Our target was a plasmid stabilization protein from Pseudomonadota, possibly a single domain of it.

Target sequence: MRHFFSAEALSDLQRLHDFIAQENPAAASHVARELLDGISGLRRFPRMGKRVVIAPEQQAPDEIRDWLTGNYIVRYLILDDRIIILRIWHGKEDRG

The site spanned a strand near the N-terminus and neighboring helices, with hydrophobic side chains flanked by charged ones. The binder was a helical miniprotein of 89 residues.

Starting binder: MSREERIEKLFEIFMKIDKEVVGKIPGKSPEARMKNVPEYLKIHIKKLDEIEPYEDVVKAIIEKYPALGMLILVQYAAYLTAKELARRQ

The predicted pose of the binder on its target:
């Protein structure tokens, strides 16, 4: 099953790259491998990703899932012949 | 083409995309410019497809050039998206 990235997901990846280059450039290969391996995993078992909840008792379509890999969340859309990576962000939230 | 030749050739193309394509796209930030990269890549898709930049080759490039790992991933993602856009033509 082929996959590709939304414009927003490409922008997310560029932002993550810029953040890593500024904050911890030595992590670049590890993060890239975590994301590649995570995307490989969600492509193999796409319905094992978690359903997205919009609000209490309201879920997004079943075809939209979140996959956690390392410290990242990958949101994607499952179609018959392809997967679209919709968003990528860092899952860790610092609440101070 | 040998695996090593494919790795080096694809790396060179990814570095050219970063330098010559992304840098020439108008936009206030790298993030904004990145949204438009796949449209600019469509005209280069035939050359990229000859190299067959599949995941195992991309992982090998990241292993060989680890400091560039995220840049390589970004270019690979842009290529996959450009390839999809070209299919819709």

No binder here was made or tested; all structures and binding effects are computed predictions. Each trial made one substitution in the current lead, initially the starting binder, and was compared with that lead.

## Trial 1: Tyr54

We began with glutamate in place of the binder's Tyr54, and the predicted effect was favorable for binding. Neither side chain at this loop position touched the target consistently, and binder Glu31 and Lys35 even lost contacts, so the interface did not explain the gain. This became the current lead.

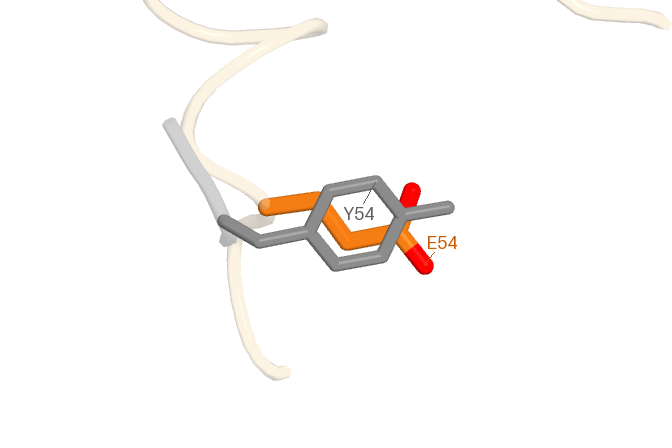
Glutamate (orange) in place of Tyr54 (gray), with no target residue (blue in later close-ups) near enough to draw. The close-ups each come from a single predicted structure, whose polar contacts are dashed; the text counts only contacts that most of the models share.

## Trial 2: Thr81

With tryptophan in place of Thr81, the binder's predicted hold loosened sharply. From helix 4, threonine had touched target Phe4 and Leu10 and hydrogen-bonded to the Phe5 backbone. Tryptophan reached target Ser6 and Ala7 but gave up Phe4 and that bond, apparently a poor exchange.

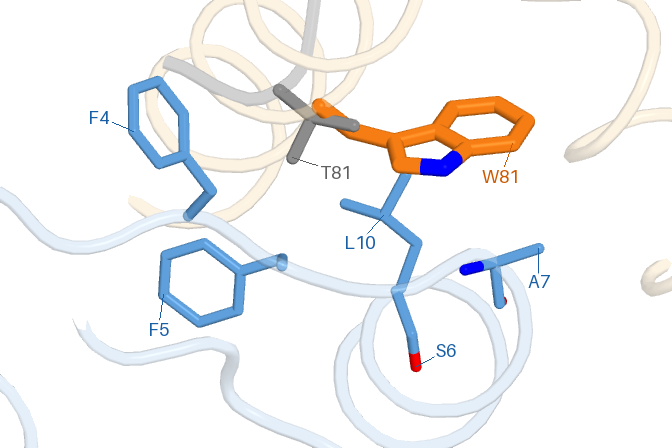
Tryptophan in place of Thr81, with target Phe4, Phe5, Ala7 and Leu10.

## Trial 3: Glu55

With threonine in place of Glu55, the modelled complex seemed far more loosely bound. This helix 3 glutamate had formed a salt bridge with target Arg43. Threonine touched target Leu36 and hydrogen-bonded to Ser40, but evidently that could not replace the charge pair.

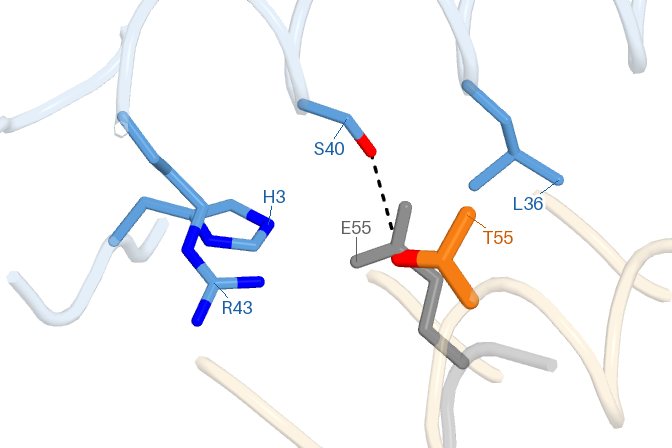
Threonine in place of Glu55, with target Leu36, Ser40 and Arg43.

## Trial 4: Pro66

Leucine in place of Pro66 was predicted to be highly unfavorable. The proline's backbone had hydrogen-bonded to that of target Ser29, whereas the variant could not be placed reliably on the target. Proline's rigid ring may have shaped this binder loop.

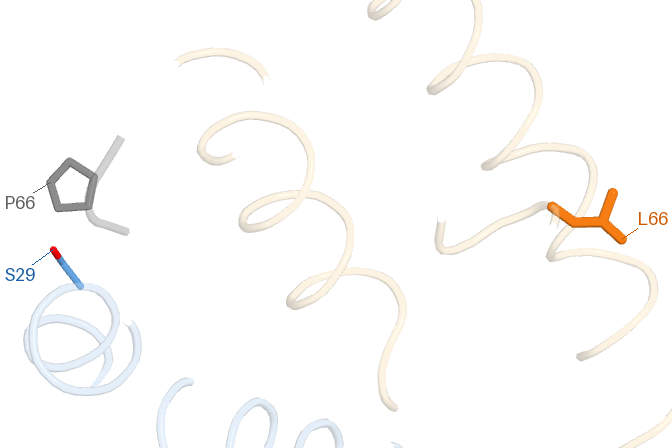
Leucine in place of Pro66, overlaid on the earlier pose beside target Ser29.

## Trial 5: Ala77

Valine in place of Ala77 greatly weakened the predicted hold. In helix 4, alanine had rested against target Phe5. Valine also reached Leu10 and Leu13, but binder Leu73 lost target Leu13, and binder Thr81 lost Phe4. The added bulk probably displaced its neighbors.

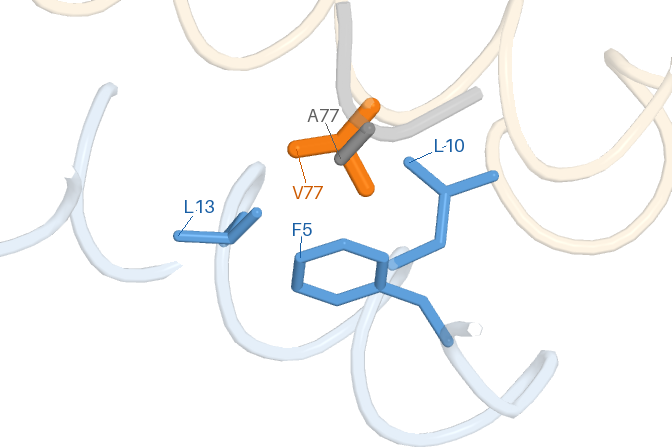
Valine in place of Ala77, with target Phe5, Leu10 and Leu13.

## Trial 6: Ile62

With asparagine in place of Ile62, the modelled complex seemed much looser. From helix 3, isoleucine had covered target Ser29, Ala32 and Arg33. Asparagine hydrogen-bonded to Ser29 but left the others, suggesting that nonpolar coverage mattered more here.

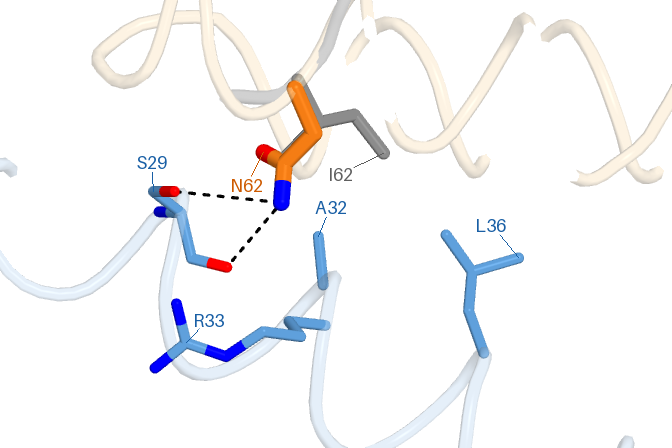
Asparagine in place of Ile62, with target Ser29, Ala32 and Arg33.

## Trial 7: Leu73

Tyrosine in place of Leu73 had a strongly unfavorable predicted effect. This helix 4 leucine had nestled among target Leu13, Ala32, Leu35 and Leu36. Tyrosine kept the leucines but lost Ala32; its large ring and polar hydroxyl probably fitted this greasy patch poorly.

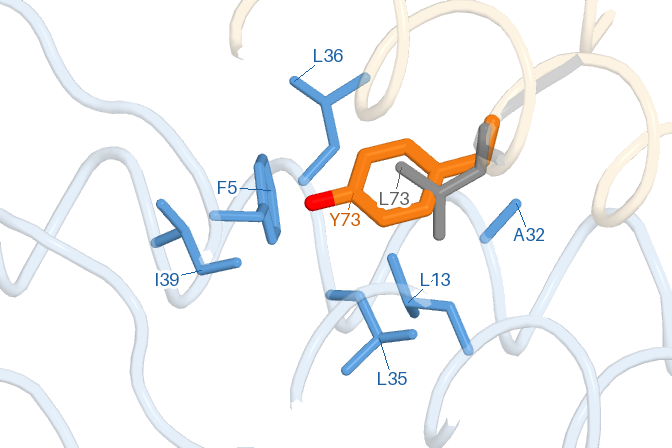
Tyrosine in place of Leu73, with target Leu13, Ala32, Leu35 and Leu36.

## Trial 8: Thr81

With isoleucine in place of Thr81, the predicted hold slackened greatly. Isoleucine touched target Phe5 and Leu10 but, like tryptophan, lost Phe4 and the backbone hydrogen bond. Since it shares threonine's branching, this pointed to the hydroxyl, and perhaps small size, as important.

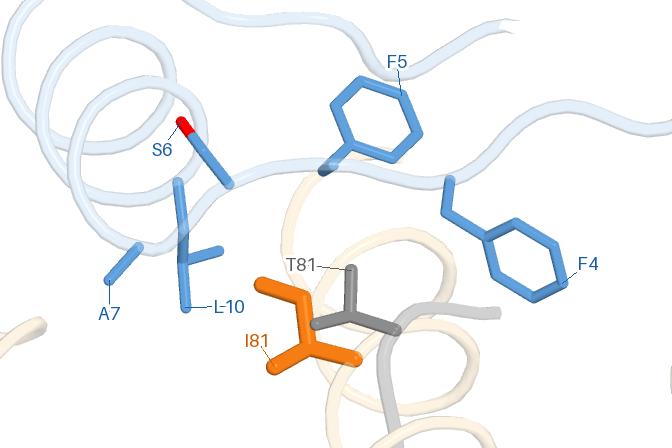
Isoleucine in place of Thr81, with target Phe4, Phe5 and Leu10.

## Trial 9: Pro30

With glycine in place of Pro30, the modelled complex seemed about as tightly bound. This helix 2 proline had leaned on target Gln14, which glycine only grazed. Binder Glu31 and Lys35 regained contacts, possibly compensating. We kept the current lead.

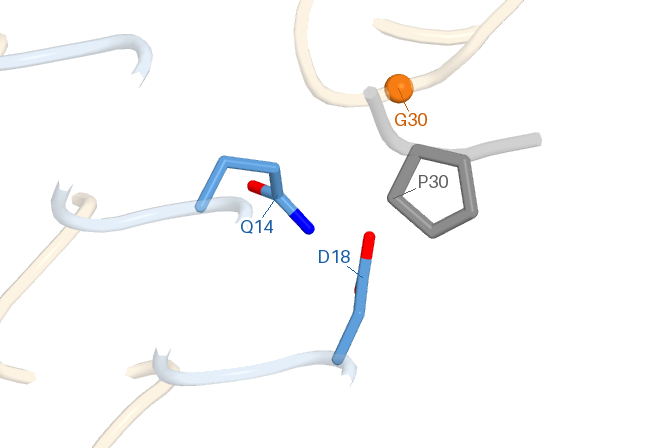
Glycine in place of Pro30, with target Gln14 and Asp18.

## Trial 10: Lys59

Glutamine in place of Lys59 was predicted to be unfavorable. From helix 3, lysine had touched target Leu36 and the like-charged Arg33 and formed a salt bridge with Asp37. Glutamine kept Leu36, left Arg33 and hydrogen-bonded to Asp37. These changes alone did not establish the cause.

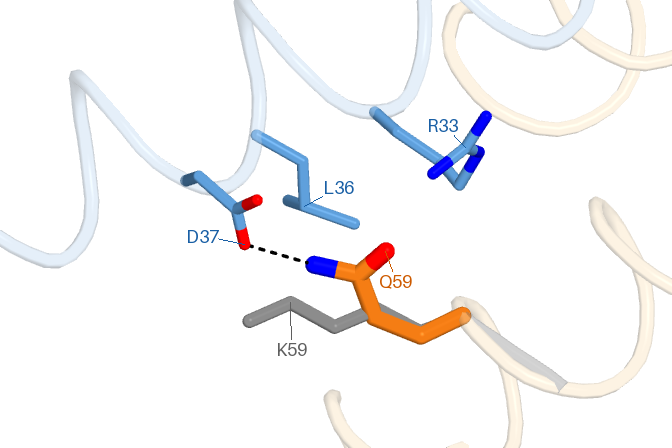
Glutamine in place of Lys59, with target Arg33, Leu36 and Asp37.

## Trial 11: Pro66

With valine in place of Pro66, the predicted hold loosened drastically. As with leucine, no trustworthy binding arrangement emerged. Either replacement retains the carbonyl that proline offered target Ser29, so loop shape was again the likelier issue.

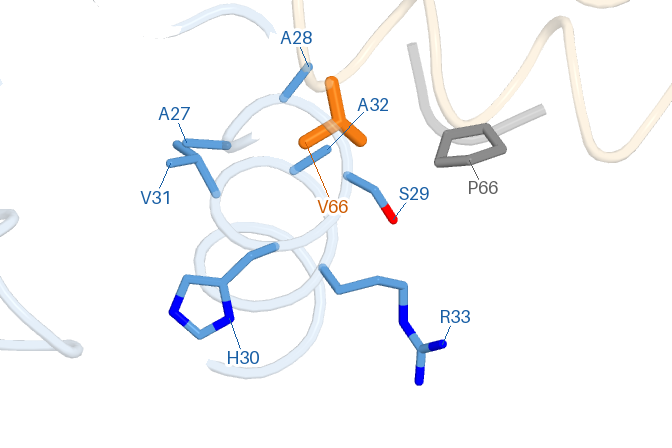
Valine in place of Pro66, overlaid on the earlier pose beside target Ala27 through Arg33.

## Trial 12: Ala78

With proline in place of Ala78, the modelled complex seemed far weaker. Alanine had only brushed target Leu10, yet the variant's placement became uncertain. Proline cannot donate a backbone hydrogen bond, and probably distorted helix 4.

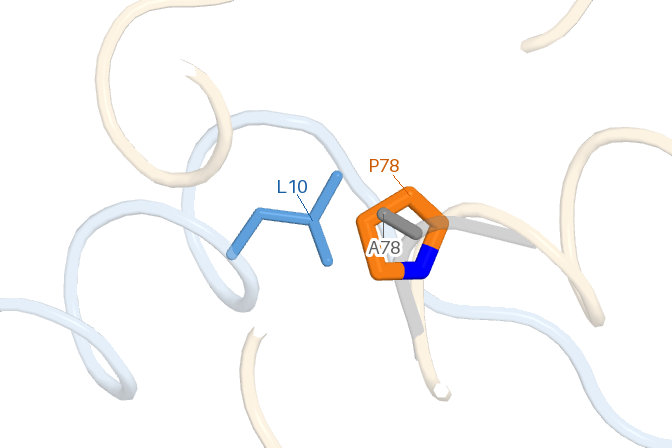
Proline in place of Ala78, with target Leu10.

## Trial 13: Leu80

Alanine in place of Leu80 was very unfavorable for predicted binding. Leucine had extended from helix 4 to target His3, while alanine scarcely reached His3 or Phe4. Binder Ile62 and Leu73 also lost contacts, suggesting that the leucine helped seat the wider interface.

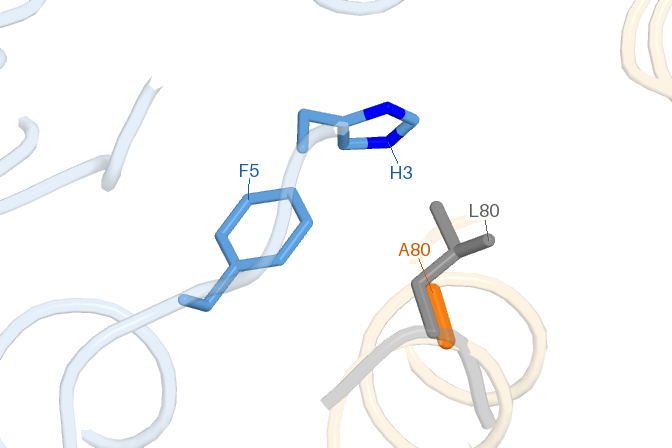
Alanine in place of Leu80, with target His3 and Phe5.

## Trial 14: Glu84

With serine in place of Glu84, the predicted hold loosened. This helix 4 glutamate had formed salt bridges with target Arg2 and Arg82. Serine still touched target Phe4, but it is short and neutral, and the missing charge pairs probably explained the decline.

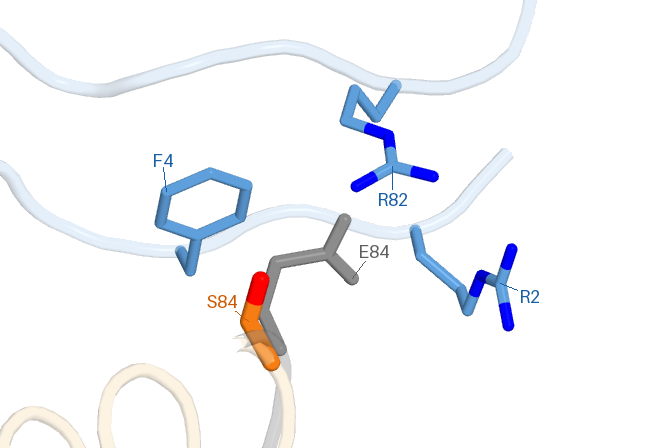
Serine in place of Glu84, with target Arg2, Phe4 and Arg82.

## Trial 15: Ala77

With phenylalanine in place of Ala77, the modelled complex seemed much less tightly bound. The ring reached beyond target Phe5 to Leu13, Leu36 and Ile39, but binder Leu73 lost Leu13, just as with valine. Extra contacts apparently could not make up for crowding.

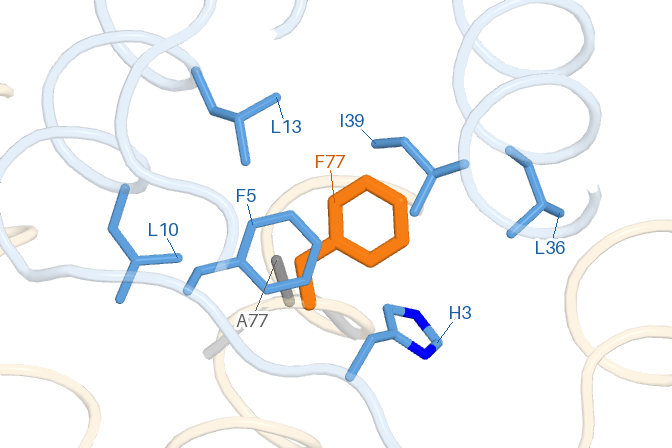
Phenylalanine in place of Ala77, with target Phe5, Leu13, Leu36 and Ile39.

## Trial 16: Lys59

Glutamate in place of Lys59 was predicted to be roughly neutral. It gave up lysine's contacts with target Arg33 and Leu36 and faced Asp37 with a like charge. The salt bridge therefore looked dispensable, though the contacts did not explain why glutamate fared better than glutamine. The current lead kept lysine.

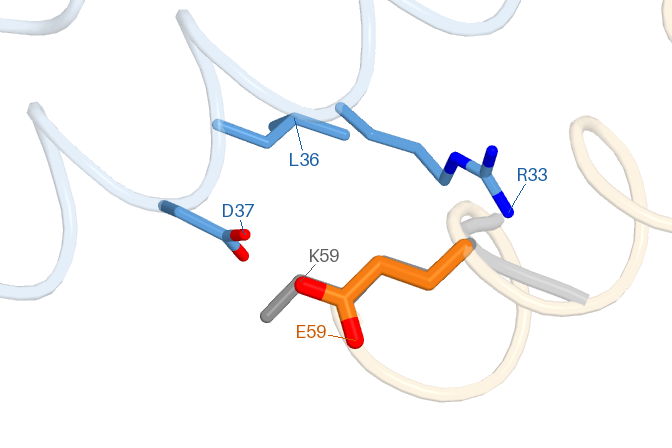
Glutamate in place of Lys59, with target Arg33, Leu36 and Asp37.

## Trial 17: Ile62

With glutamate in place of Ile62, the predicted hold weakened severely. Glutamate hydrogen-bonded to the target backbone at Val31, Ala32 and Arg33, but binder Pro66 lost its bond to Ser29, and binder Met70 lost Ile20. As with asparagine, polar bonds seemed a poor substitute for isoleucine's fit.

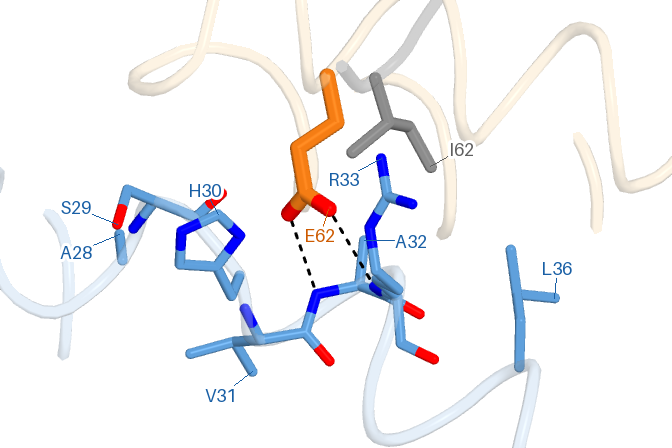
Glutamate in place of Ile62, with target Ala28 through Arg33.

## Trial 18: Asn36

With arginine in place of Asn36, the modelled complex seemed more tightly bound. Asparagine, in helix 2, had made no lasting target contact; the longer arginine hydrogen-bonded to target Gln14. Binder Arg33 also engaged Gln14, and binder Lys28 reached Asp18, while binder Glu31 moved away from that like charge. Binder Pro30 and Met34 lost their contacts with Gln14 and Leu10, respectively, so a repositioned helix may have contributed. This became the current lead, retaining Glu54.

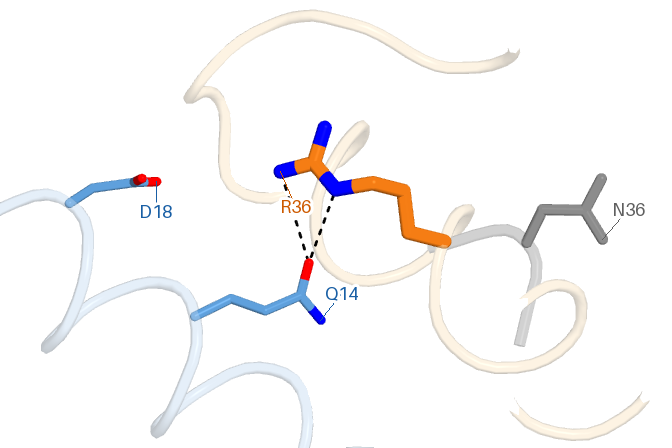
Arginine in place of Asn36, with target Gln14 and Asp18.

## Trial 19: Met34

Glutamate in place of Met34 had an essentially neutral predicted effect. This helix 2 methionine now lay against target Ala7 and Ser11, whereas glutamate only skimmed Ser11, so those contacts probably contributed little. We kept methionine.

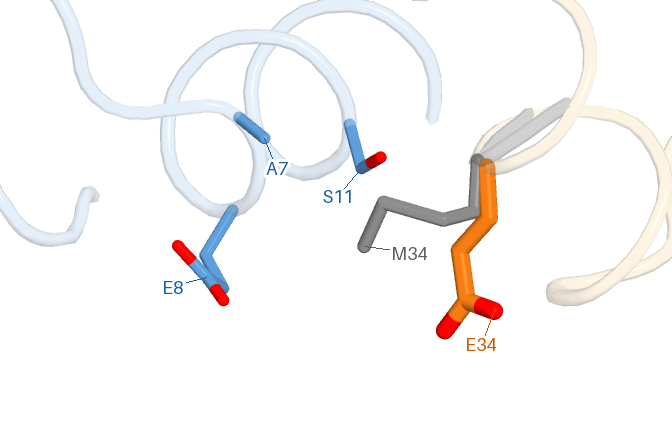
Glutamate in place of Met34, with target Ala7, Glu8 and Ser11.

## What this target wants

The best design overall carried glutamate in place of Tyr54 and arginine in place of Asn36. It was predicted to bind far better than the starting binder, with a confidently modelled interface.

Final binder: MSREERIEKLFEIFMKIDKEVVGKIPGKSPEARMKRVPEYLKIHIKKLDEIEPEEDVVKAIIEKYPALGMLILVQYAAYLTAKELARRQ

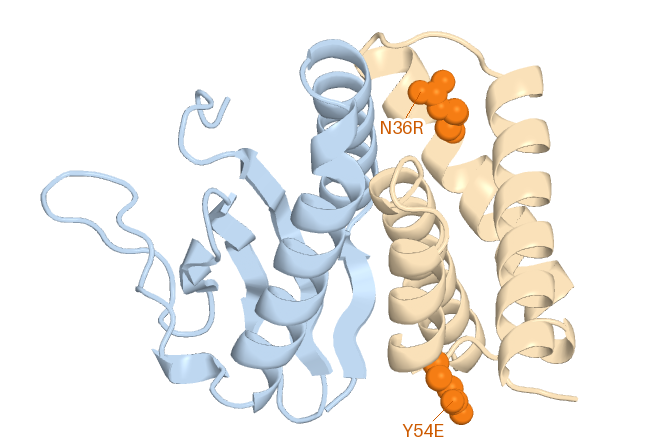
The final complex, with the target pale blue, the binder pale orange and the substituted side chains as orange spheres.

The predictions favored a closely fitted hydrophobic center: binder Ile62 over target Ala32, Leu73 among the target's leucines, a small Ala77 against Phe5, and Leu80 reaching His3. Binder Met70 also made broad contact, though it was never varied.

Around that center, they favored the hydroxyl of binder Thr81 for the target's Phe5 backbone, acidic side chains at binder positions 55 and 84 for the target's arginines, and arginine at 36 for target Gln14. Proline suited loop position 66, and glutamate at 54 helped for unclear reasons. Positions 30 and 34 tolerated the changes tried, while 59 accepted lysine or glutamate better than glutamine.

They argued against extra bulk at binder positions 73, 77 and 81, polar side chains at 62, trimming Leu80, removing the charge at 55 or 84, replacing Pro66, and putting proline inside helix 4.